Mutating a minibinder against a nickel uptake protein

The starting design is an 82-residue minibinder that lays its second strand alongside a strand of its target, a nickel uptake substrate-specific transmembrane region domain protein from Gammaproteobacteria. All structures and binding effects described here are computed, not measured.

Target sequence: MIAALLGVSVMAQAHEVWVATPAQLASNSILKADLAYGDYPYVEKIPEKRLAIFPPMEIINQDGEMQTLVQKGENYQYQSEKPLKDGSYWVTATYKPTFWSQNNEGWKMENLQGTPNAFYCEQTQMFGKAFSVVGKNH

Starting binder: MSEEYKYVLTFRYNPRGVDFSKQVSIERDRLEIGAEMNWQETTGSPYGTIYALVRSEDEARKLREKLVDKYGLEFVSLEELP

In silico complex, binder last:
């Protein structure tokens, strides 16, 4: 029997990962961004045991060039290593994947070994991103 | 600076139907309105989610109209923050 819970994901206080960063920055700025986790827009503290789930944030410029941000300050605080050139950037955060396997009893947060007779397994990860513009942009 | 965000809007988009150029266009339009915006995707989901913050019902209406009418995104909800 399928419970009515399938239709309530919006109402279940589901957690998201996202990026807190300024939408606009002056030319030659260091981009600073916080990795945020919680119930948007409310940020929650990430338990120490869960910190390894979140790899360093990255930025991607207009040409598809990627840089990894460096951690500086608190463990959720990141910044670019150097001032950024003028342009548009996507700033990204990642929640590392969890395994979900499905058998005729339903979904389990386990790999194939932990789900007898599984006919489907996926590795689900979450991404958040925000847009930031460096310099005068028009 | 003197005004705080009061509303959260949620939209869904089809990642296959919103290429990079379209994403940039959406971002420039929300900047003109003054909205904050965050995009989220979960692997295995057929759609991504956009969360936006706006300061007024007028900004919410403008953003909703823009994203739905110009870009065909699905409006999901508007919630007032406490």
């Amino acid at each position: 029997m399928i419970a009515a819970l399938l239709g309530v994901s919006v109402m279940a206080q589901a957690h998201e990962v996202w990026v807190a960063t300024p939408a606009q920055l002056a030319s030659n700025s260091i981009l600073k961004a916080d990795l945020a986790y919680g119930d948007y827009p409310y940020v929650e503290k990430i338990p120490e045991k869960r910190l390894a789930i979140f790899p360093p944030m990255e930025i991607i410029n207009q040409d598809g060039e990627m840089q990894t941000l460096v951690q500086k300050g608190e463990n959720y605080q990141y910044q670019s290593e150097k001032p950024l050139k003028d342009g548009s950037y996507w700033v990204t955060a990642t929640y590392k994947p969890t395994f979900w396997s499905q058998n005729n009893e339903g979904w389990k947060m386990e790999n194939l070994q932990g789900t007898p007779n599984a006919f489907y397994c996926e590795q689900t990860q979450m991404f958040g991103k925000a847009f930031s513009v460096v310099g005068k942009n028009h | 600076m003197s005004e705080e965000y009061k509303y959260v809007l949620t939209f869904r988009y089809n990642p296959r139907g919103v290429d990079f150029s379209k994403q940039v266009s959406i971002e420039r339009d929300r900047l003109e309105i003054g909205a904050e915006m965050n995009w989220q995707e979960t692997t295995g989901s057929p759609y991504g989610t956009i969360y936006a913050l706006v300061r007024s019902e007028d900004e919410a209406r403008k953003l909703r109209e823009k994203l739905v009418d110009k870009y065909g995104l699905e409006f999901v909800s508007l919630e007032e923050l406490p």

Binder Trp39, Glu41 and Thr43 form backbone hydrogen bonds with target Lys129, Phe127 and Gln125. The binder's first helix covers target Trp90 and Phe131, while its sheet meets target Glu16, Trp18, Tyr40 and Pro41. Each mutant is built from, and compared with, the best design so far. Residues below belong to the binder unless marked as the target's.

1. Glu41 pairs with target Phe127, Tyr51 hydrogen-bonds to target Glu16, and Leu81 rests on target Pro41 and Tyr42. What does Glu41Ile + Tyr51Val + Leu81Phe do? Result: It greatly underperforms in silico. No reliable binding pose emerges, leaving the cause unclear.

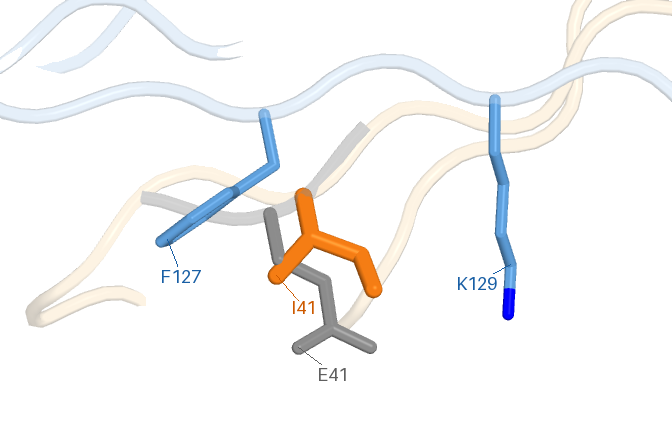
Glu41Ile near target Phe127 and Lys129, with the old side chain gray, the new one orange and target residues blue. In every panel, a dashed line is a polar contact in that particular model; the text goes by what most predictions agree on, which may be fewer bonds.

2. Gln40 contacts target Glu16, Thr42 target Met126, and Leu53 target Tyr40 and Pro41. How does Gln40Tyr + Thr42Ser + Leu53Tyr fare? Result: It is predicted to impair binding severely, and its placement is uncertain. Two added rings may crowd the interface.

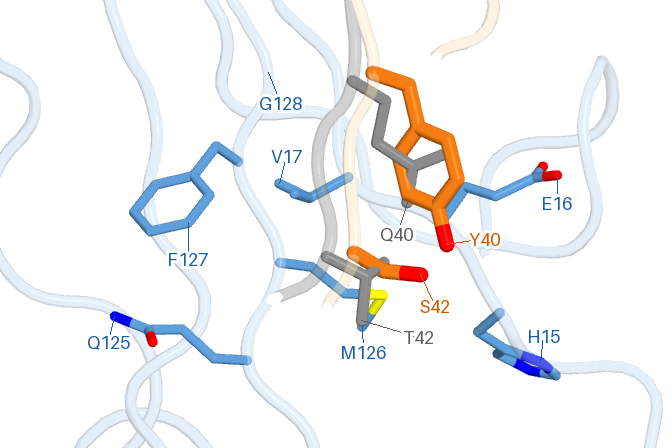
Gln40Tyr and Thr42Ser near target Glu16 and Met126.

3. What about Gln40Pro + Thr42Asp, at those same contacts with target Glu16 and Met126? Result: The pair is computed to be highly unfavorable, with no dependable pose. Proline probably distorts the pairing strand.

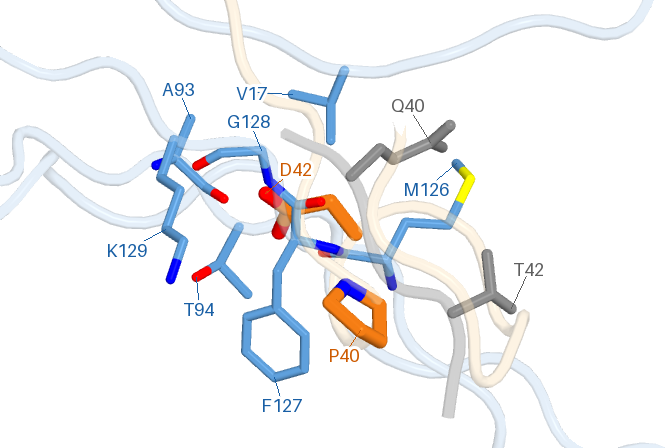
Gln40Pro and Thr42Asp, overlaid on the earlier pose, near target Met126 and Phe127.

4. Phe20 touches target Gln62 and Trp90, Arg30 bonds to target Phe131's backbone, and Gln40 and Tyr51 meet target Glu16. What follows from Phe20Leu + Arg30Phe + Gln40Arg + Tyr51Arg? Result: Expected affinity falls sharply. Both new arginines form salt bridges with target Glu16, but Phe30 loses contact and Leu20 keeps only target Trp90. Charge pairing apparently cannot offset the other changes.

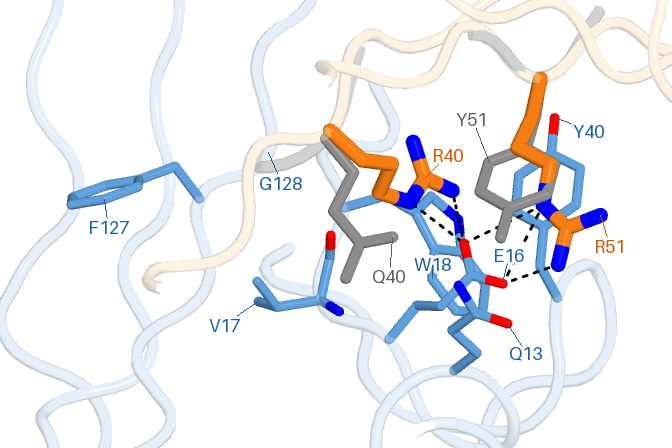
Gln40Arg and Tyr51Arg near target Glu16 and Tyr40.

5. Leu31 lies against target Phe131, and Met37 grazes target Ala130. How does Leu31Gln + Met37Phe compare? Result: It underperforms badly in silico. Gln31 only skims target Phe131, and Phe37 hardly reaches target Tyr40. These small shifts do not clearly explain the loss.

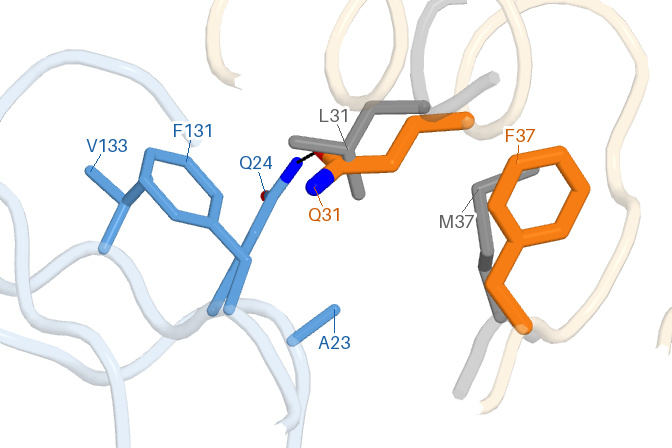
Leu31Gln and Met37Phe with target Ala23, Gln24 and Phe131.

6. Glu36 brushes target Ala23, and Glu41 pairs with target Phe127. What does Glu36Arg + Glu41Thr change? Result: It is predicted to improve binding greatly, and both mutations carry forward. Thr41 keeps the backbone bond, Arg36 has no stable partner, and Leu31 gains target Ala23. Shedding negative charge may help, but the contacts leave the gain unexplained.

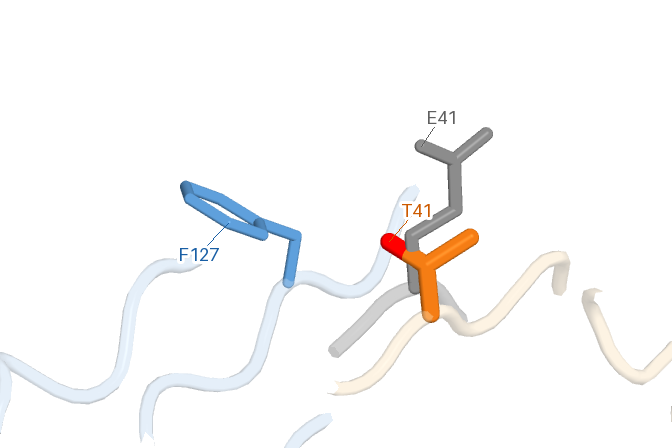
Glu41Thr beside target Phe127.

7. Gln23 meets target Trp90 and Lys129, Met37 grazes target Ala130, and Thr41 and Thr43 pair with target Phe127 and Gln125. What of Gln23Glu + Met37Leu + Thr41Pro + Thr43Ser? Result: The set is computed to be strongly unfavorable. Glu23 gains a salt bridge to target Lys129, but positions 41 and 43 lose their hydrogen bonds. Proline has no backbone NH to donate, so the strand pairing probably frays.

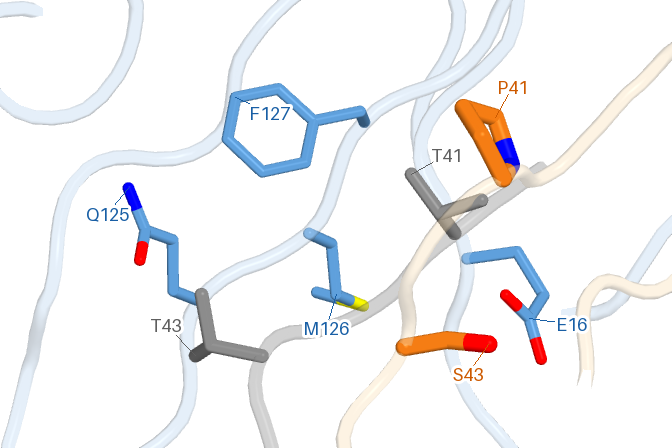
Thr41Pro and Thr43Ser, with the old binder overlaid on the new pose, near target Gln125 and Phe127.

8. Arg28 touches target His138, Met37 skims target Lys129, Trp39 contacts target Trp90 and Lys129, and Leu81 meets target Pro41. How does Arg28Gln + Met37Arg + Trp39Leu + Leu81Val perform? Result: It is expected to reduce affinity drastically and finds no convincing pose. Losing the broad tryptophan ring is a plausible cause, though not isolated.

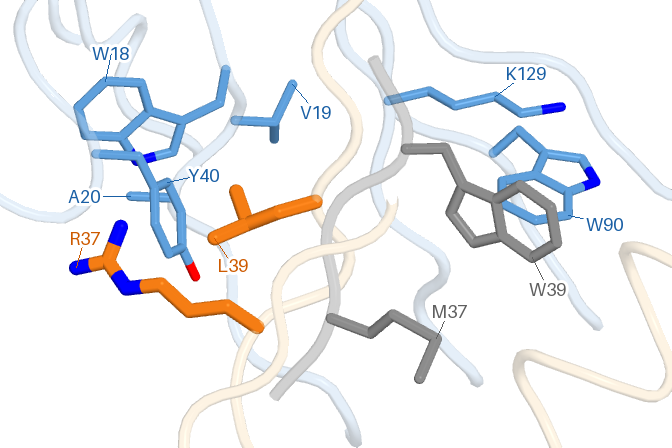
Trp39Leu and Met37Arg, overlaid on the earlier pose, near target Trp90 and Lys129.

9. Phe20 now only grazes target Lys129, while Gln40 and Thr42 contact target Glu16 and Met126. What comes of Phe20Glu + Gln40Leu + Thr42Asp? Result: The mutant outperforms in silico, and all three mutations stay. Glu20 hydrogen-bonds to target Trp90, a possible source of the gain, while Leu40 and Asp42 keep their predecessors' partners. Asp42's presence here points to proline as mutant 3's problem.

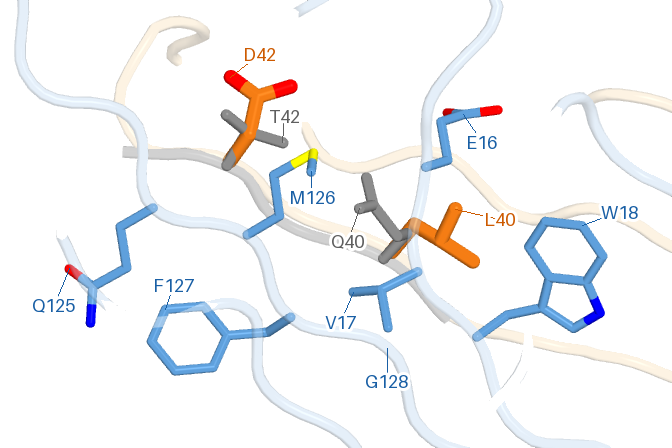
Gln40Leu and Thr42Asp near target Glu16 and Met126.

10. Arg30 and Thr41 bond to the backbone of target Phe131 and Phe127, while Gly17 and Lys62 have no lasting contact. What does Gly17Asp + Arg30Ala + Thr41Glu + Lys62Arg do? Result: It is expected to enhance affinity and becomes the best design so far. Ala30 loses contact, but Arg36 now bonds to the backbone of target Pro22 and Phe131, perhaps using room Arg30 has vacated. The restored Glu41 keeps its backbone bond, suggesting threonine is dispensable.

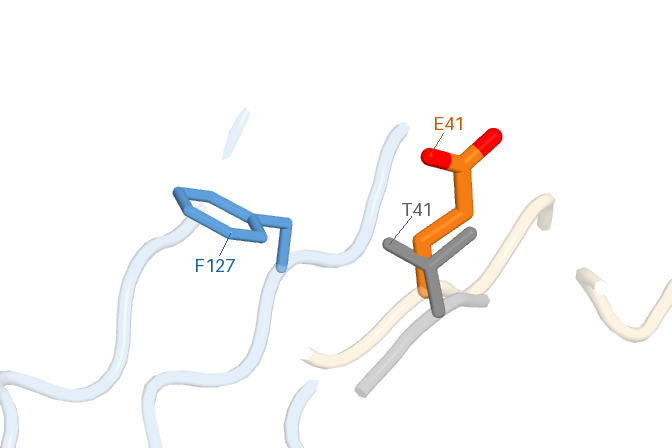
Thr41Glu beside target Phe127.

11. Val24 touches target Phe131, Met37 skims target Ala130, Glu41 pairs with target Phe127, and Tyr51 bonds to target Glu16. How does Val24Met + Met37Val + Glu41Phe + Tyr51Ile fare? Result: Predicted binding is much weaker. Phe41 adds packing on target Phe127, Ile51 loses target Glu16, and Val8 loses target Pro41. No single cause stands out.

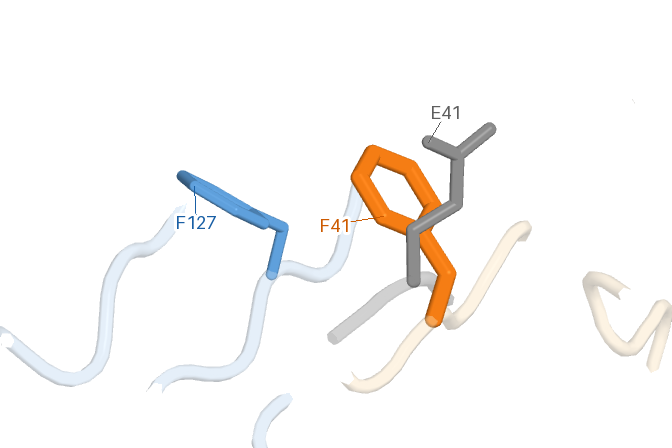
Glu41Phe beside target Phe127.

12. Leu31 lightly touches target Ala23, Gln24, Val133 and Asn137, and Arg64 has no steady partner. What about Leu31Thr + Arg64Phe? Result: The pair is computed to be very unfavorable. The binder shifts, breaking Arg36's bond to target Pro22 and Tyr51's to target Glu16. Either mutation might act indirectly by disturbing a helix.

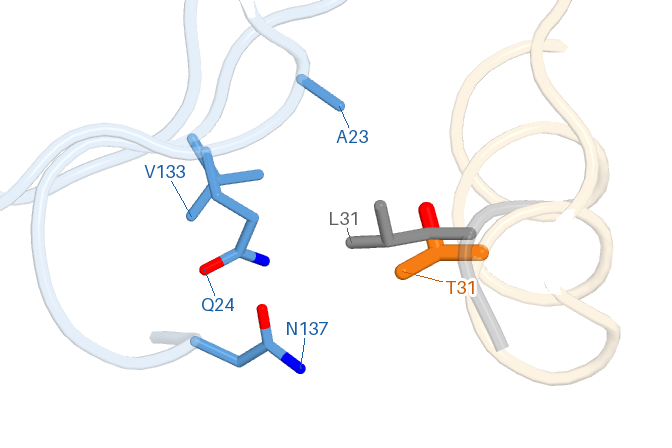
Leu31Thr near target Ala23, Gln24, Val133 and Asn137.

13. Leu40 contacts target Glu16 and Gly128, and Tyr51 meets target Glu16 and Tyr40. What does Leu40Met + Tyr51Val bring? Result: Predicted binding is about unchanged, so neither is kept. Val51 retains only target Tyr40, while Met40 reaches target Trp18 and Tyr40, possibly compensating.

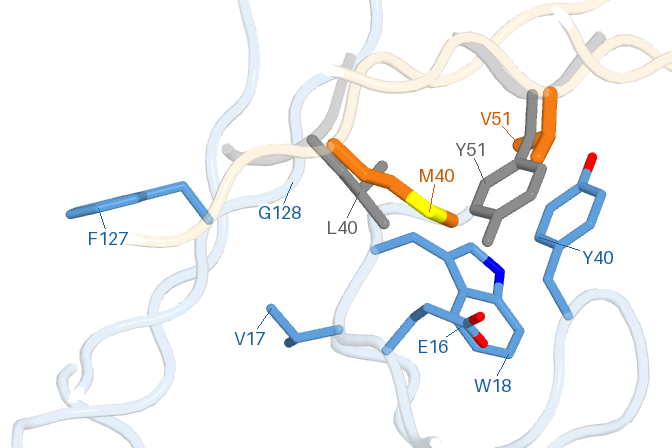
Leu40Met and Tyr51Val near target Glu16, Trp18 and Tyr40.

14. Val24 touches target Phe131, Asn38 rests on target Trp18 and bonds to target Val19's backbone, and Glu74 has no stable contact. How does Val24Arg + Asn38Asp + Glu74Asp compare? Result: It is predicted to impair binding heavily. Arg24 bonds to target Ser88, but Asp38 turns to target Tyr40, and Arg36 loses its bonds to target Pro22 and Phe131. Aspartate lacks asparagine's hydrogen-donating amide, which may unsettle this region.

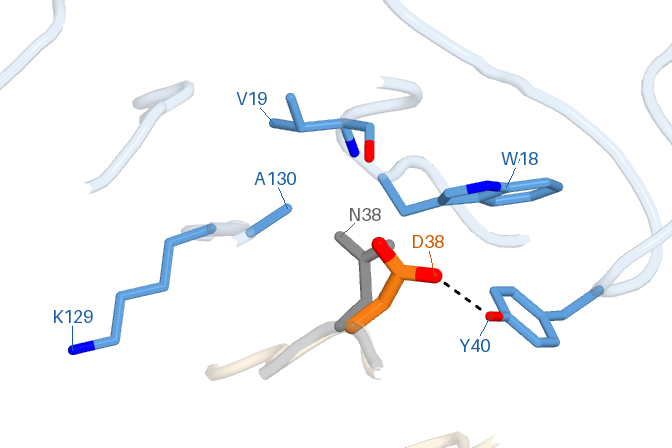
Asn38Asp near target Trp18, Val19 and Tyr40.

15. Gln23 rests on target Trp90 and bonds to target Lys129, and Tyr51 bonds to target Glu16. What is the effect of Gln23Thr + Tyr51Val? Result: The mutant roughly ties in silico and is set aside. Both hydrogen bonds vanish while packing on target Trp90 and Tyr40 remains, suggesting neither bond is essential.

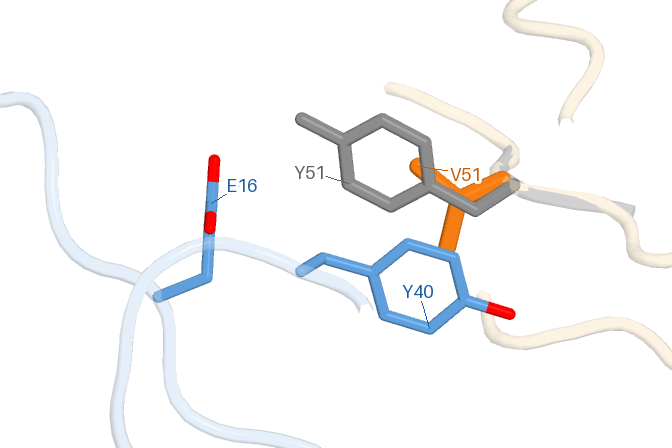
Tyr51Val near target Glu16 and Tyr40.

16. Glu27 covers target Trp90 and Phe131, Arg36 bonds to the backbone of target Thr21, Pro22 and Phe131, Leu40 meets target Glu16, and Leu53 target Tyr40. What does Glu27Asp + Arg36Lys + Leu40Ile + Leu53Glu do? Result: It is expected to reduce affinity. Asp27 and Glu53 gain hydrogen bonds to target Trp90 and Tyr40, but Lys36 merely touches target Ala23. Lysine probably cannot bridge several carbonyls as arginine's branched tip can.

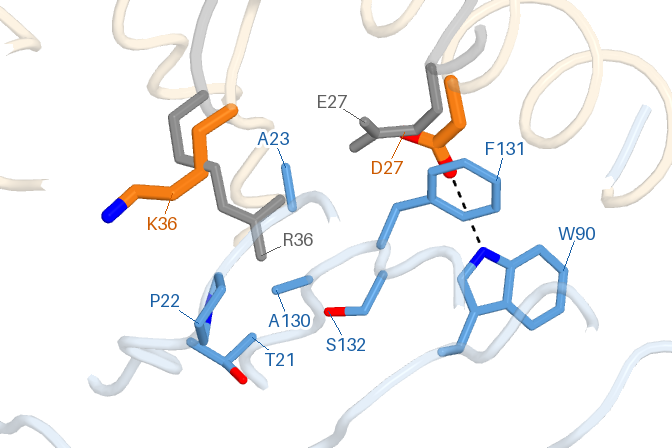
Arg36Lys and Glu27Asp near target Thr21, Pro22, Trp90 and Phe131.

17. Arg28 hydrogen-bonds to target Asn137, while Arg64 lacks a regular partner. How does Arg28Asn + Arg64Tyr perform? Result: It is computed to be roughly neutral and is not adopted. Asn28 only brushes target Phe131, so the lost peripheral bond seems to matter little.

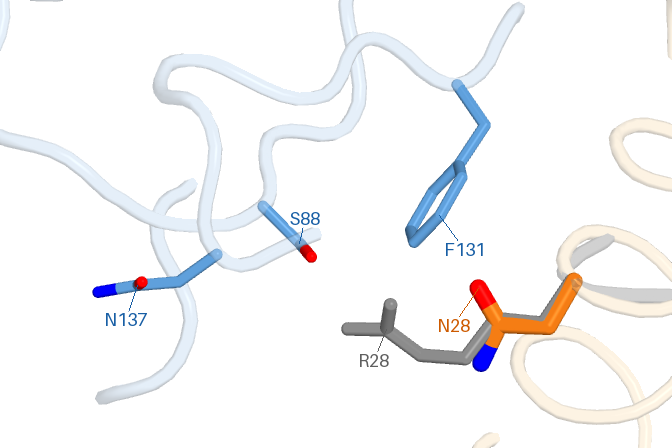
Arg28Asn near target Phe131 and Asn137.

18. Leu31 skims target Ala23 and Val133, and Tyr51 meets target Glu16 and Tyr40. What follows from Leu31Ala + Tyr51Val? Result: Expected affinity stays about level, and neither mutation is retained. Ala31 loses contact and Val51 keeps target Tyr40. Large side chains appear unnecessary at both positions.

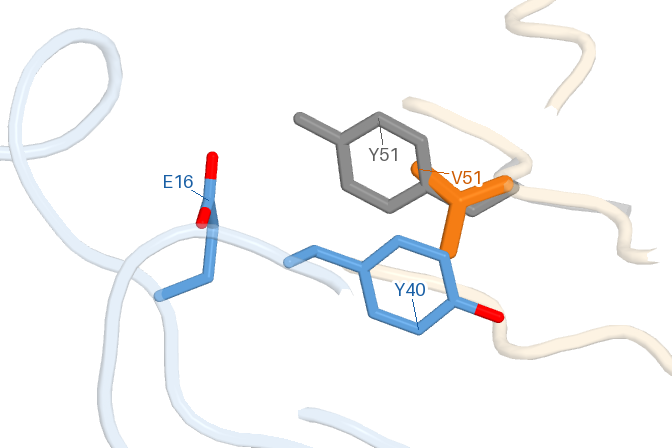
Tyr51Val beside target Glu16 and Tyr40.

The best design overall is mutant 10, which has a confidently modelled interface and far outperforms the start in silico. It carries Gly17Asp + Phe20Glu + Arg30Ala + Glu36Arg + Gln40Leu + Thr42Asp + Lys62Arg.

Final binder: MSEEYKYVLTFRYNPRDVDESKQVSIERDALEIGARMNWLEDTGSPYGTIYALVRSEDEARRLREKLVDKYGLEFVSLEELP

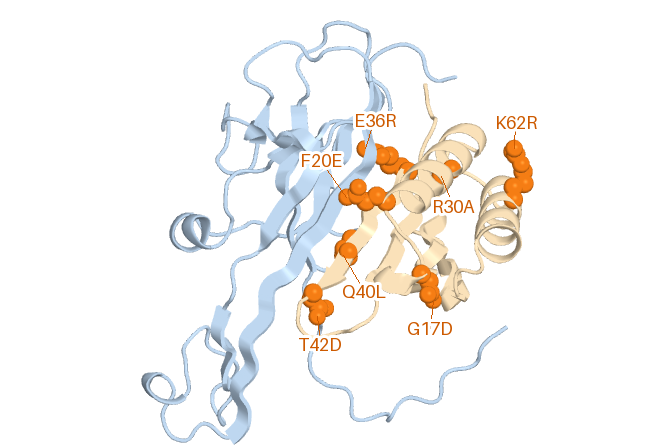
The final complex, with the target pale blue, the binder pale orange and side chains that differ from the start as orange spheres.

The predictions favor an unbroken binder strand paired with target Gln125, Phe127 and Lys129. Along it, they favor arginine at 36 for the target backbone at Thr21, Pro22 and Phe131, asparagine at 38 for target Trp18 and Val19, tryptophan at 39 against target Trp90, and threonine at 43. Position 40 accepts leucine or methionine, and 41 glutamate or threonine. Binder Val24 and Glu27 cover target Phe131, while nonpolar Val8, Leu53 and Leu81 cover target Tyr40 and Pro41. Binder positions 23, 28, 31 and 51 tolerate some smaller residues.

The predictions disfavor proline in the pairing strand and mutants that displace Arg36, Asn38 or Trp39, and extra salt bridges do not rescue the mutants that gain them. Because mutations always come in groups, these preferences for individual positions remain inferences.